The target is a YolD-like family protein from Bacillus, possibly a single domain of it, and the binder is a 119-residue nanobody. The site spans a helix, the neighboring strands and their adjoining loops.

Target sequence: MLPEHVARLNPIIDEQQAEEFEAAIAYAMSVNKPLIFSIYESGVVNQLKGFTQYINYEKKMLHIKELSDDIHFVLLDDIVGVSYD

Starting nanobody: QVQLVESGGGLVQAGGSLRLSCGASGTIISDNLMGWYRQASGKQRELVASILFLGGAVYADSVKGRFTISRDNAKNTVYLQMNSLKPEDTAVYYCKAKVYEGGDTVDYWGQGTQVTVSS

Computed backbone of the complex, before any changes:
């Protein structure tokens, strides 16, 4: 368990990882498949399964729809993993 | 209403080139994930290429290095440049727009354009 004072020290993903994540997101959107996102928030990594609806590059934010139809707004900088279901 | 119209298909000899165009109306292509798909006779429709919102691209392994997706935002048109064509590329090619509306997405398809590659 990470201390709260390090909660905003996100793991820095390198440029190659960022490109790999974007490619996986674009592919999943193109074939209408969900992704499993690993999201770092407040010192904890949580998983979110959902369909990427939109990428707001100005705000660096994804709009992700869960199977329950709930919409999550997730900062790109908080994503530390992307995998297929 | 969103409409996509493909053009540029035809008959071409192996090793040749074609450029497909997808003109869009009722939506702005730079706001959407745009892609090209193909369906050969008796097969399922498959992704060929998608263009990312910032202009990067994703390609099927079978077309990497031979096909290039691009767009002209001023003309609201997406292109597929197909080089070094093979008989295996023979298919109906479809343009798709994934449009984000009202918190959800809707897929819009064109009518398709036939590409036939002869030996």
């Amino acid at each position: 368990m990470l201390p709260e004072h390090v909660a905003r020290l996100n793991p820095i993903i390198d440029e190659q990882q960022a490109e790999e994540f974007e490619a996986a997101i674009a592919y999943a959107m193109s074939v209408n498949k969900p992704l499993i996102f690993s999201i770092y928030e407040s010192g904890v990594v949580n998983q979110l399964k959902g369909f990427t609806q939109y990428i707001n590059y100005e705000k660096k934010m994804l709009h992700i729809k869960e199977l329950s139809d709930d919409i999550h707004f997730v900062l790109l900088d908080d994503i530390v993993g992307v995998s297929y279901d | 209403q969103v409409q996509l119209v493909e053009s540029g298909g035809g008959l071409v000899q192996a090793g040749g080139s074609l450029r497909l165009s997808c003109g869009a109306s009722g939506t702005i292509i730079s706001d959407n994930l745009m892609g090209w798909y193909r369906q050969a006779s008796g097969k399922q429709r498959e992704l060929v290429a998608s263009i990312l919102f910032l202009g990067g691209a994703v390609y099927a392994d079978s077309v990497k290095g031979r096909f290039t997706i691009s767009r002209d935002n001023a003309k609201n048109t997406v292109y597929l440049q197909m080089n070094s064509l093979k008989p295996e590329d023979t298919a109906v090619y479809y343009c798709k727009a994934k449009v984000y509306e009202g918190g959800d997405t809707v897929d819009y398809w064109g009518q398709g354009t036939q590409v036939t590659v002869s030996s």

Numbering runs sequentially along each chain, without an antibody scheme. Every structure and binding outcome here is computed rather than measured.

At the start, nanobody Leu33, CDR2 and nearby framework residues cover the target helix from Ala23 to Val31. CDR2 also meets target loop residue Tyr57, while CDR3 reaches the strands at Gln53, Tyr54, His63 and Lys65.

Looking at T105N, the predicted binding verdict is neutral. In CDR3, Thr105 rests against target Gln53. Asparagine keeps that contact and adds a hydrogen bond to the Gln53 backbone, without evident benefit. The starting design remains the current lead.

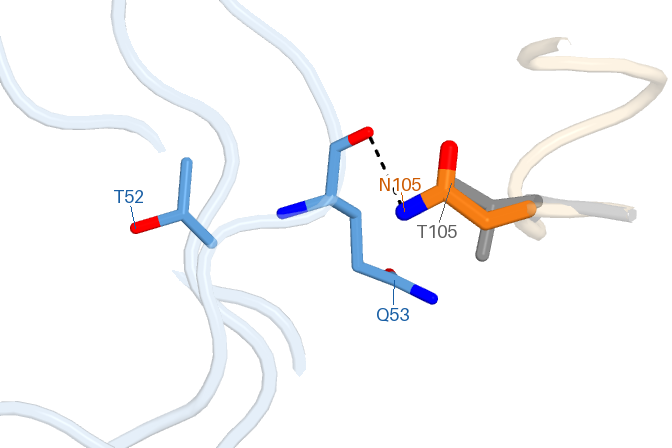
T105N beside target Thr52 and Gln53, with the old side chain overlaid in gray, the new one orange and target residues blue. Throughout, dashed lines are the polar contacts of just the one model drawn; the description keeps to bonds found in a majority of the models.

Bearing the L52G substitution, the nanobody is predicted to bind less strongly. Leu52 in CDR2 covers Ala26 on the target helix, whereas glycine makes no lasting contact. Lost hydrophobic packing is the likely cost, and leucine stays.

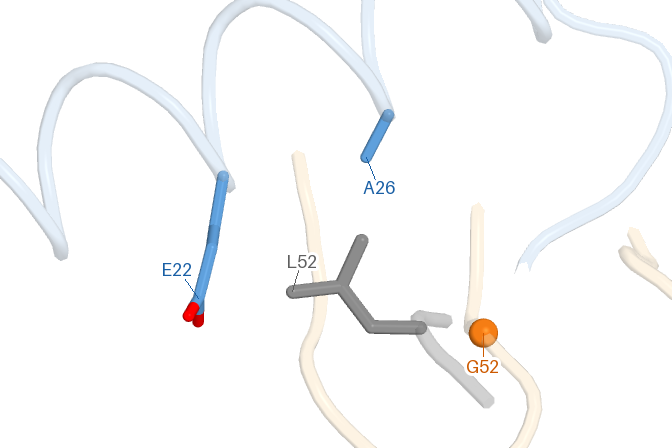
L52G near target Glu22 and Ala26.

For the D107N variant, the computed affinity holds steady. Asp107 in CDR3 only grazes target Asn32, and asparagine finds no stable partner. Nanobody Leu52 and Val58 gain contacts with target Ile25 and Ala26, respectively, but the substitution is not kept.

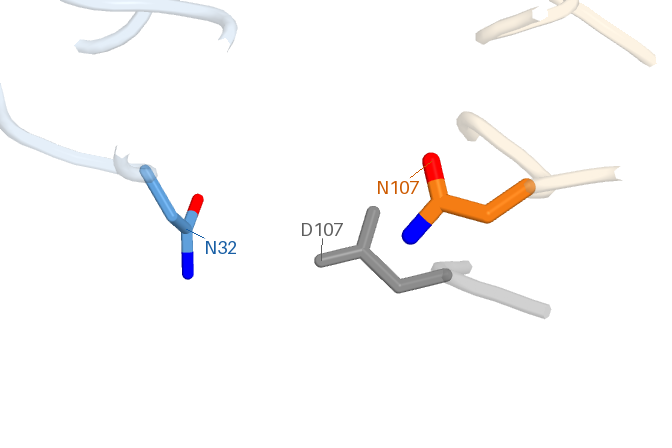
D107N near target Asn32.

With F53G, the predicted verdict is favorable, and this variant becomes the current lead. Phe53 in CDR2 lies against target Tyr57, which glycine hardly reaches. Reduced contact does not itself explain a gain; removing the ring may relieve crowding or let the loop bend more comfortably.

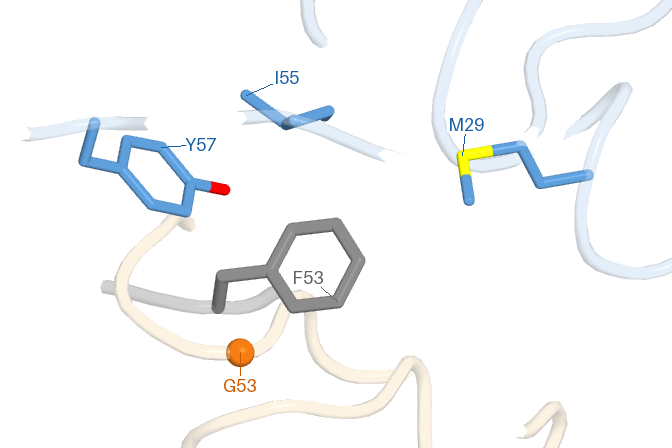
F53G with target Met29, Ile55 and Tyr57.

Carrying L33T+L52M+L54F, the nanobody is expected to bind far less strongly. In the current lead, Leu33 of CDR1 covers target Met29 and Ser30, Leu52 meets Ala26 and Ile55, and Leu54 meets Tyr57. The variant cannot be placed reliably on the target, and no single substitution can be blamed. The leucines stay.

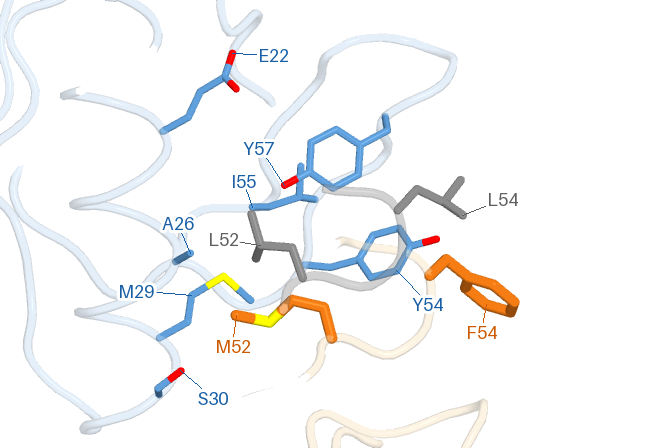
L52M and L54F with target residues including Ala26, Ile55 and Tyr57.

For L54W+G103W, the modelled affinity is about the same. Trp54 keeps leucine's contact with target Tyr57 and also reaches Glu22. In CDR3, Trp103 retains glycine's backbone hydrogen bond to target Lys65 and adds packing against Phe73. The extra aromatic surface brings no net gain, so neither is adopted.

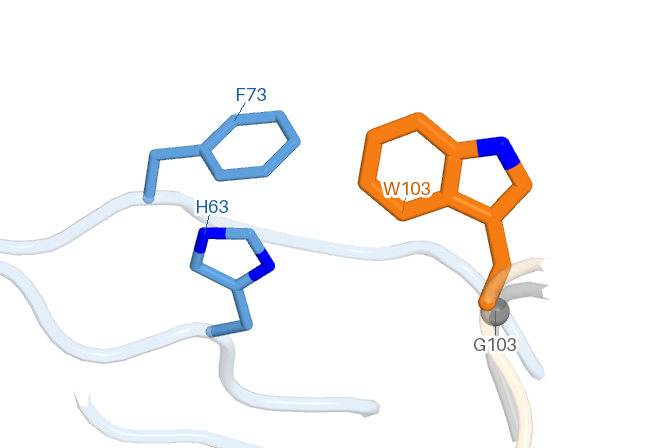
G103W beside target His63 and Phe73.

Looking at L52W+K96W, the predicted verdict is unfavorable. Trp52 still covers target Ala26 but trades Ile55 for Glu22. In CDR3, Lys96 donates a hydrogen bond to the target Ser30 backbone, whereas tryptophan merely leans on that residue. Nanobody Asp31 gains contact with target Tyr54. Either the lost bond or the added bulk could be responsible, and the pair is dropped.

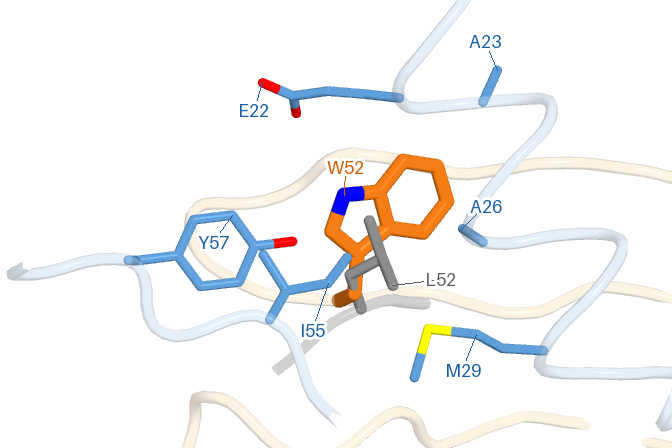
L52W among target residues including Glu22, Ala26 and Ile55.

Bearing D104E, the nanobody binds with essentially unchanged predicted strength. Asp104 in CDR3 forms a salt bridge with target Lys65, which the longer glutamate fails to maintain despite having the same charge. This suggests that the bridge contributes little. The current lead stands.

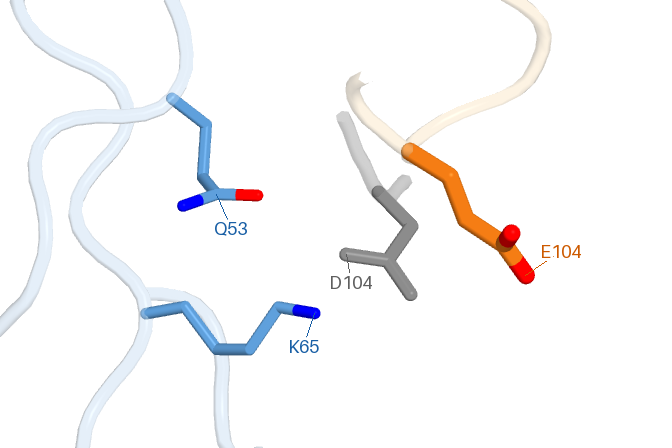
D104E near target Gln53 and Lys65.

For the D107S variant, the computed affinity declines. In the current lead, Asp107 now hydrogen-bonds to target Asn32. The shorter serine loses that bond, although nanobody Lys98 gains one to the target Met29 backbone. Since asparagine is tolerated in the starting design, reach may matter more than charge. Aspartate stays.

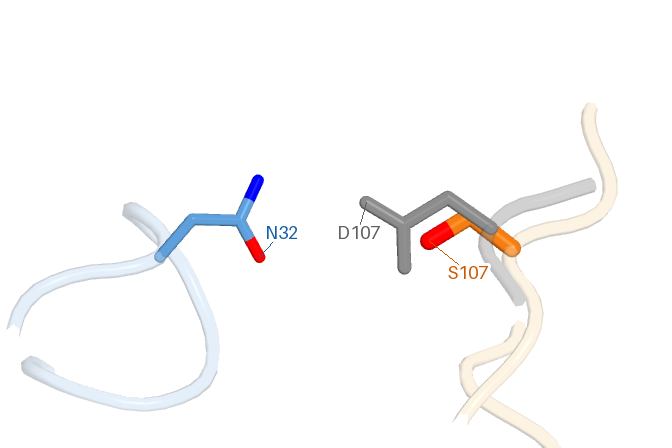
D107S near target Asn32.

With D31T+G103Y, the modelled verdict is favorable, and both enter the current lead. In CDR1, Thr31 gives up aspartate's faint contact with target Tyr54. Tyr103 exchanges the backbone bond to target Lys65 for packing against His63 and Phe73, whose rings suit an aromatic partner. Meanwhile, the nanobody's own Asn32 settles against target Tyr54 and Ile55, bonding to the latter's backbone. Either region could supply the gain.

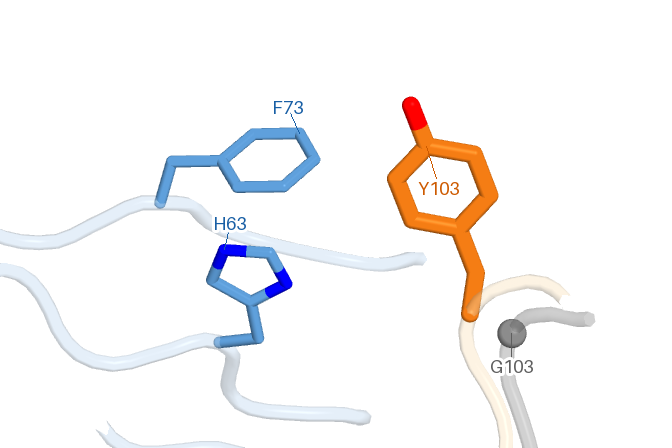
G103Y beside target His63 and Phe73.

Carrying Y100T+D107I, the nanobody is predicted to bind far less strongly and has no dependable pose. Tyr100 in CDR3 ordinarily nestles among target Gln53, Tyr54 and His63, hydrogen-bonding to the histidine, while Asp107 bonds to target Asn32. Threonine lacks the ring's reach and isoleucine lacks a polar group, so both may contribute. Neither is kept.

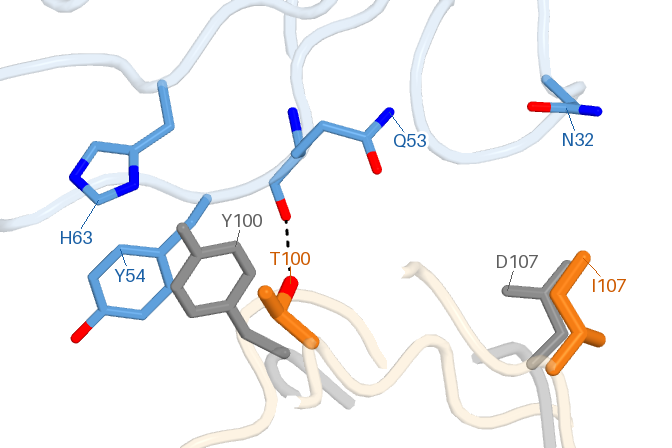
Y100T and D107I with target Asn32, Gln53, Tyr54 and His63.

For T31D+L54R+T105S, the predicted affinity improves, making this the current lead. The restored Asp31 brushes target Tyr57. Arg54 lies against Tyr57 as leucine does, but the backbones of nanobody Gly53 and Arg54 now hydrogen-bond to it, and that of Gly56 bonds to target Glu22. Ser105 keeps threonine's packing and backbone bond with target Gln53 and adds a side-chain bond. Nanobody Asn32 loses its recent contacts. The new hydrogen bonds plausibly outweigh that loss, though the credit cannot be divided.

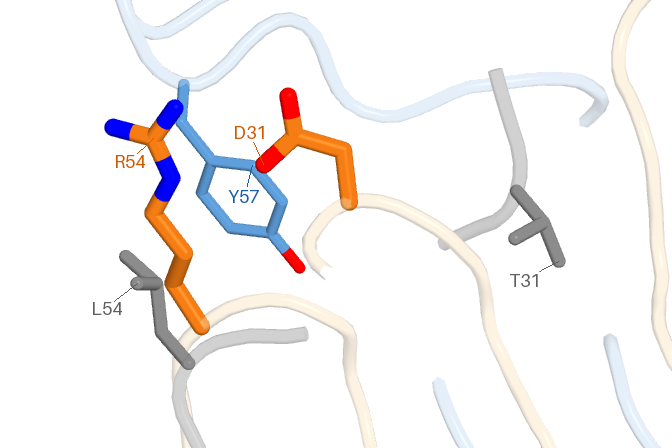
L54R and T31D around target Tyr57.

Looking at R54L+Y100S, the computed verdict is unfavorable. Leu54 still touches target Tyr57 but loses the backbone bond, and nanobody Gly56 releases target Glu22. Ser100 reaches only target Tyr54, giving up Gln53 and His63. Both loops lose interactions that shifts in packing elsewhere apparently cannot replace, and the current lead stands.

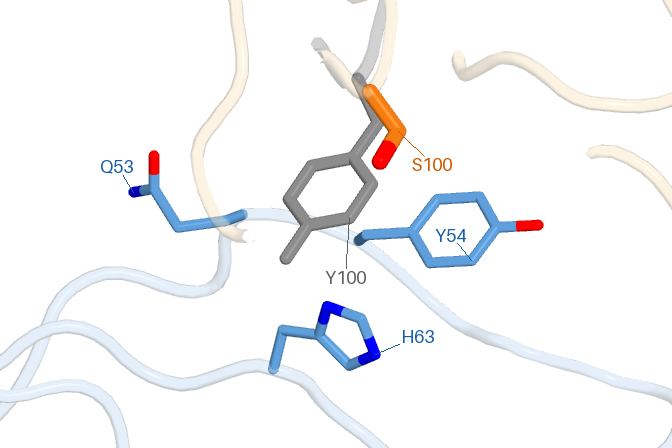
Y100S with target Gln53, Tyr54 and His63.

Bearing S105L+D107T, the nanobody is expected to bind far less strongly. Leu105 remains against target Gln53 without serine's hydrogen bonds, and Thr107 loses the bond to target Asn32. CDR2 also slips away from target Glu22. The loss of polar attachments along CDR3 may shift the wider interface, and both substitutions are discarded.

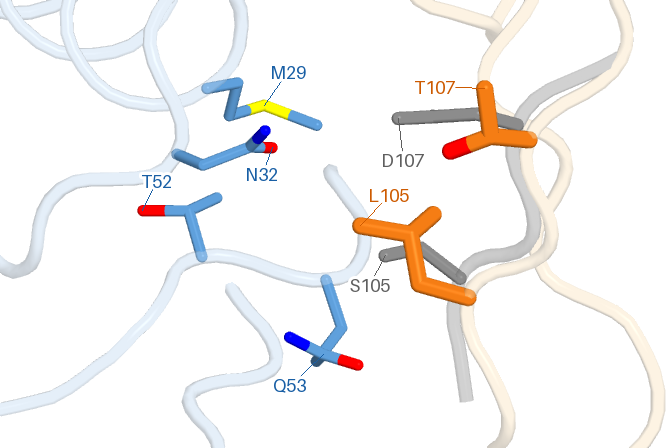
S105L and D107T near target Met29, Asn32, Thr52 and Gln53.

For G53F+Y100M, the modelled affinity falls sharply. Phe53 lies against target Ile55 and Tyr57, but the CDR2 backbone bonds to Tyr57 and Glu22 disappear. Met100, lacking tyrosine's ring and hydroxyl, retains only the contact with target Tyr54. Either change could be costly, and neither is carried forward.

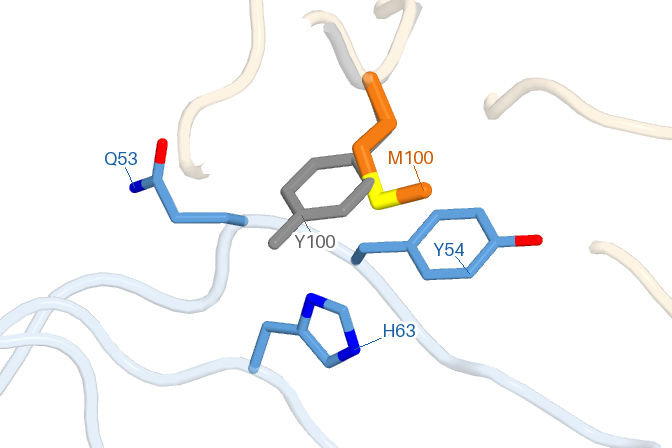
Y100M with target Gln53, Tyr54 and His63.

With L33I+G55R, the predicted verdict is strongly unfavorable, and no trustworthy pose emerges. Leu33 fits against target Ala26, Met29 and Ser30, while Gly55 in CDR2 skims Glu22. Isoleucine's branching near the backbone might spoil the fit, or arginine might distort the loop, but both ideas are conjecture. The current lead is unchanged.

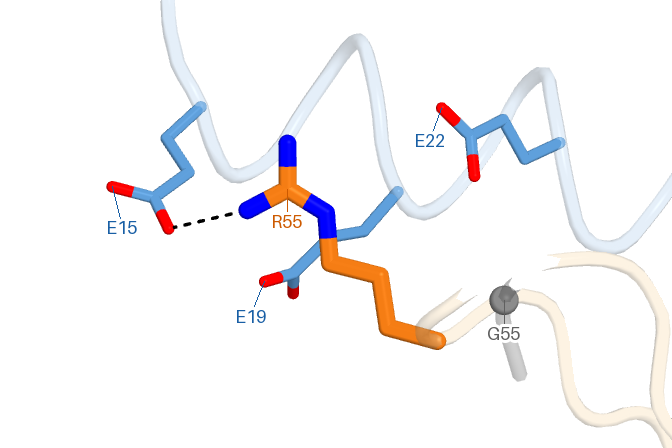
G55R near target Glu15, Glu19 and Glu22.

Carrying G53F alone, the nanobody is predicted to bind far less strongly. Gly53 bonds through its backbone to target Tyr57, whereas the phenylalanine variant has no reliable placement. This isolates the position and agrees with the earlier gain from F53G: the loop probably needs glycine's small size or backbone freedom. Glycine stays.

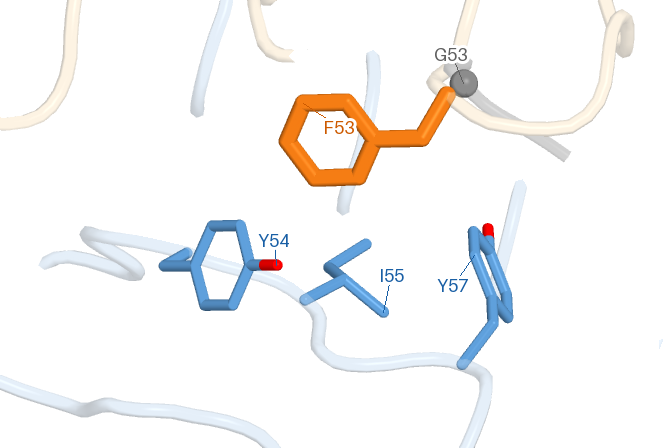
G53F with target Tyr54, Ile55 and Tyr57.

For D31A+S105Y, the computed affinity drops steeply. Ala31 loses a marginal contact with target Tyr57. Tyr105 still touches target Gln53 but trades serine's bonds there for one to target Asn32. Nanobody Asn32 regains target Tyr54 and Ile55, while nanobody Leu47 and Tyr103 leave target Val31 and Phe73. Bulk at position 105 may displace CDR3, though its effect is not isolated. The pair is set aside.

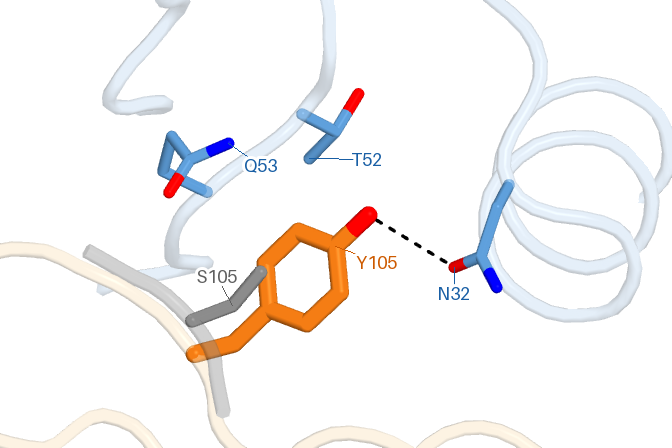
S105Y near target Asn32, Thr52 and Gln53.

Looking at Y103T, the predicted verdict is neutral. Tyr103 rests on target Phe73, whereas threonine only brushes Gln53, Lys65 and Ile71. The aromatic contact therefore seems dispensable in this setting, although the current lead keeps its tyrosine.

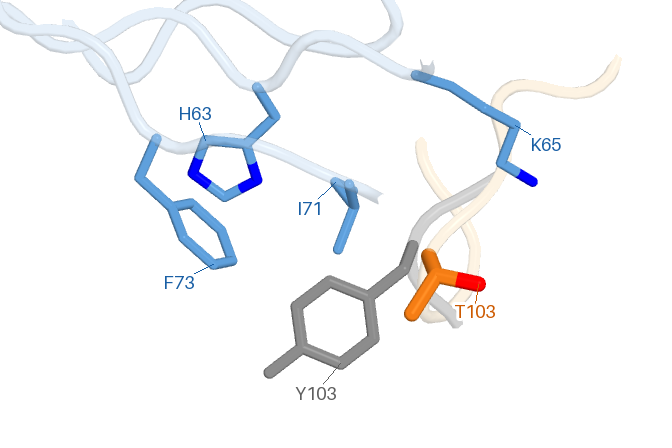
Y103T with target His63, Lys65, Ile71 and Phe73.

The best design overall carries F53G+L54R+G103Y+T105S, with position 31 back at aspartate. Its interface is modelled with confidence, and its predicted binding is far better than that of the starting nanobody.

Final sequence: QVQLVESGGGLVQAGGSLRLSCGASGTIISDNLMGWYRQASGKQRELVASILGRGGAVYADSVKGRFTISRDNAKNTVYLQMNSLKPEDTAVYYCKAKVYEGYDSVDYWGQGTQVTVSS

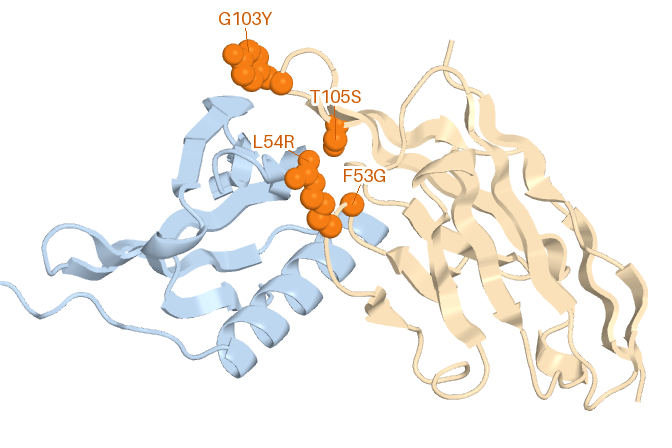
The final complex, with the target pale blue, the nanobody pale orange and side chains that differ from the start as orange spheres.

Against the target helix, the predictions favor medium-sized hydrophobic side chains, with nanobody Leu33 and Leu52 over Ala26 and its neighbors, supported by Leu47 and Val58. Nanobody Tyr37, Ser50 and Lys96 supply hydrogen bonds to target Ser30, though none is tested alone. Beside target Tyr57, the clearest preference is glycine at nanobody position 53, and Arg54 accompanies a loop shape that bonds through its backbone to Tyr57 and Glu22.

In CDR3, the predictions favor Tyr100 against target Gln53, Tyr54 and His63, a small polar residue at 105 for target Gln53, and aspartate at 107 for target Asn32. The evidence for Tyr100, and against large residues at 105, comes only from combined substitutions. Positions 103 and 104 appear more forgiving. The changes to avoid are a bulky ring at 53, removal of the side chain at 52, and substitutions that give up the hydrogen bonds at 100, 105 or 107.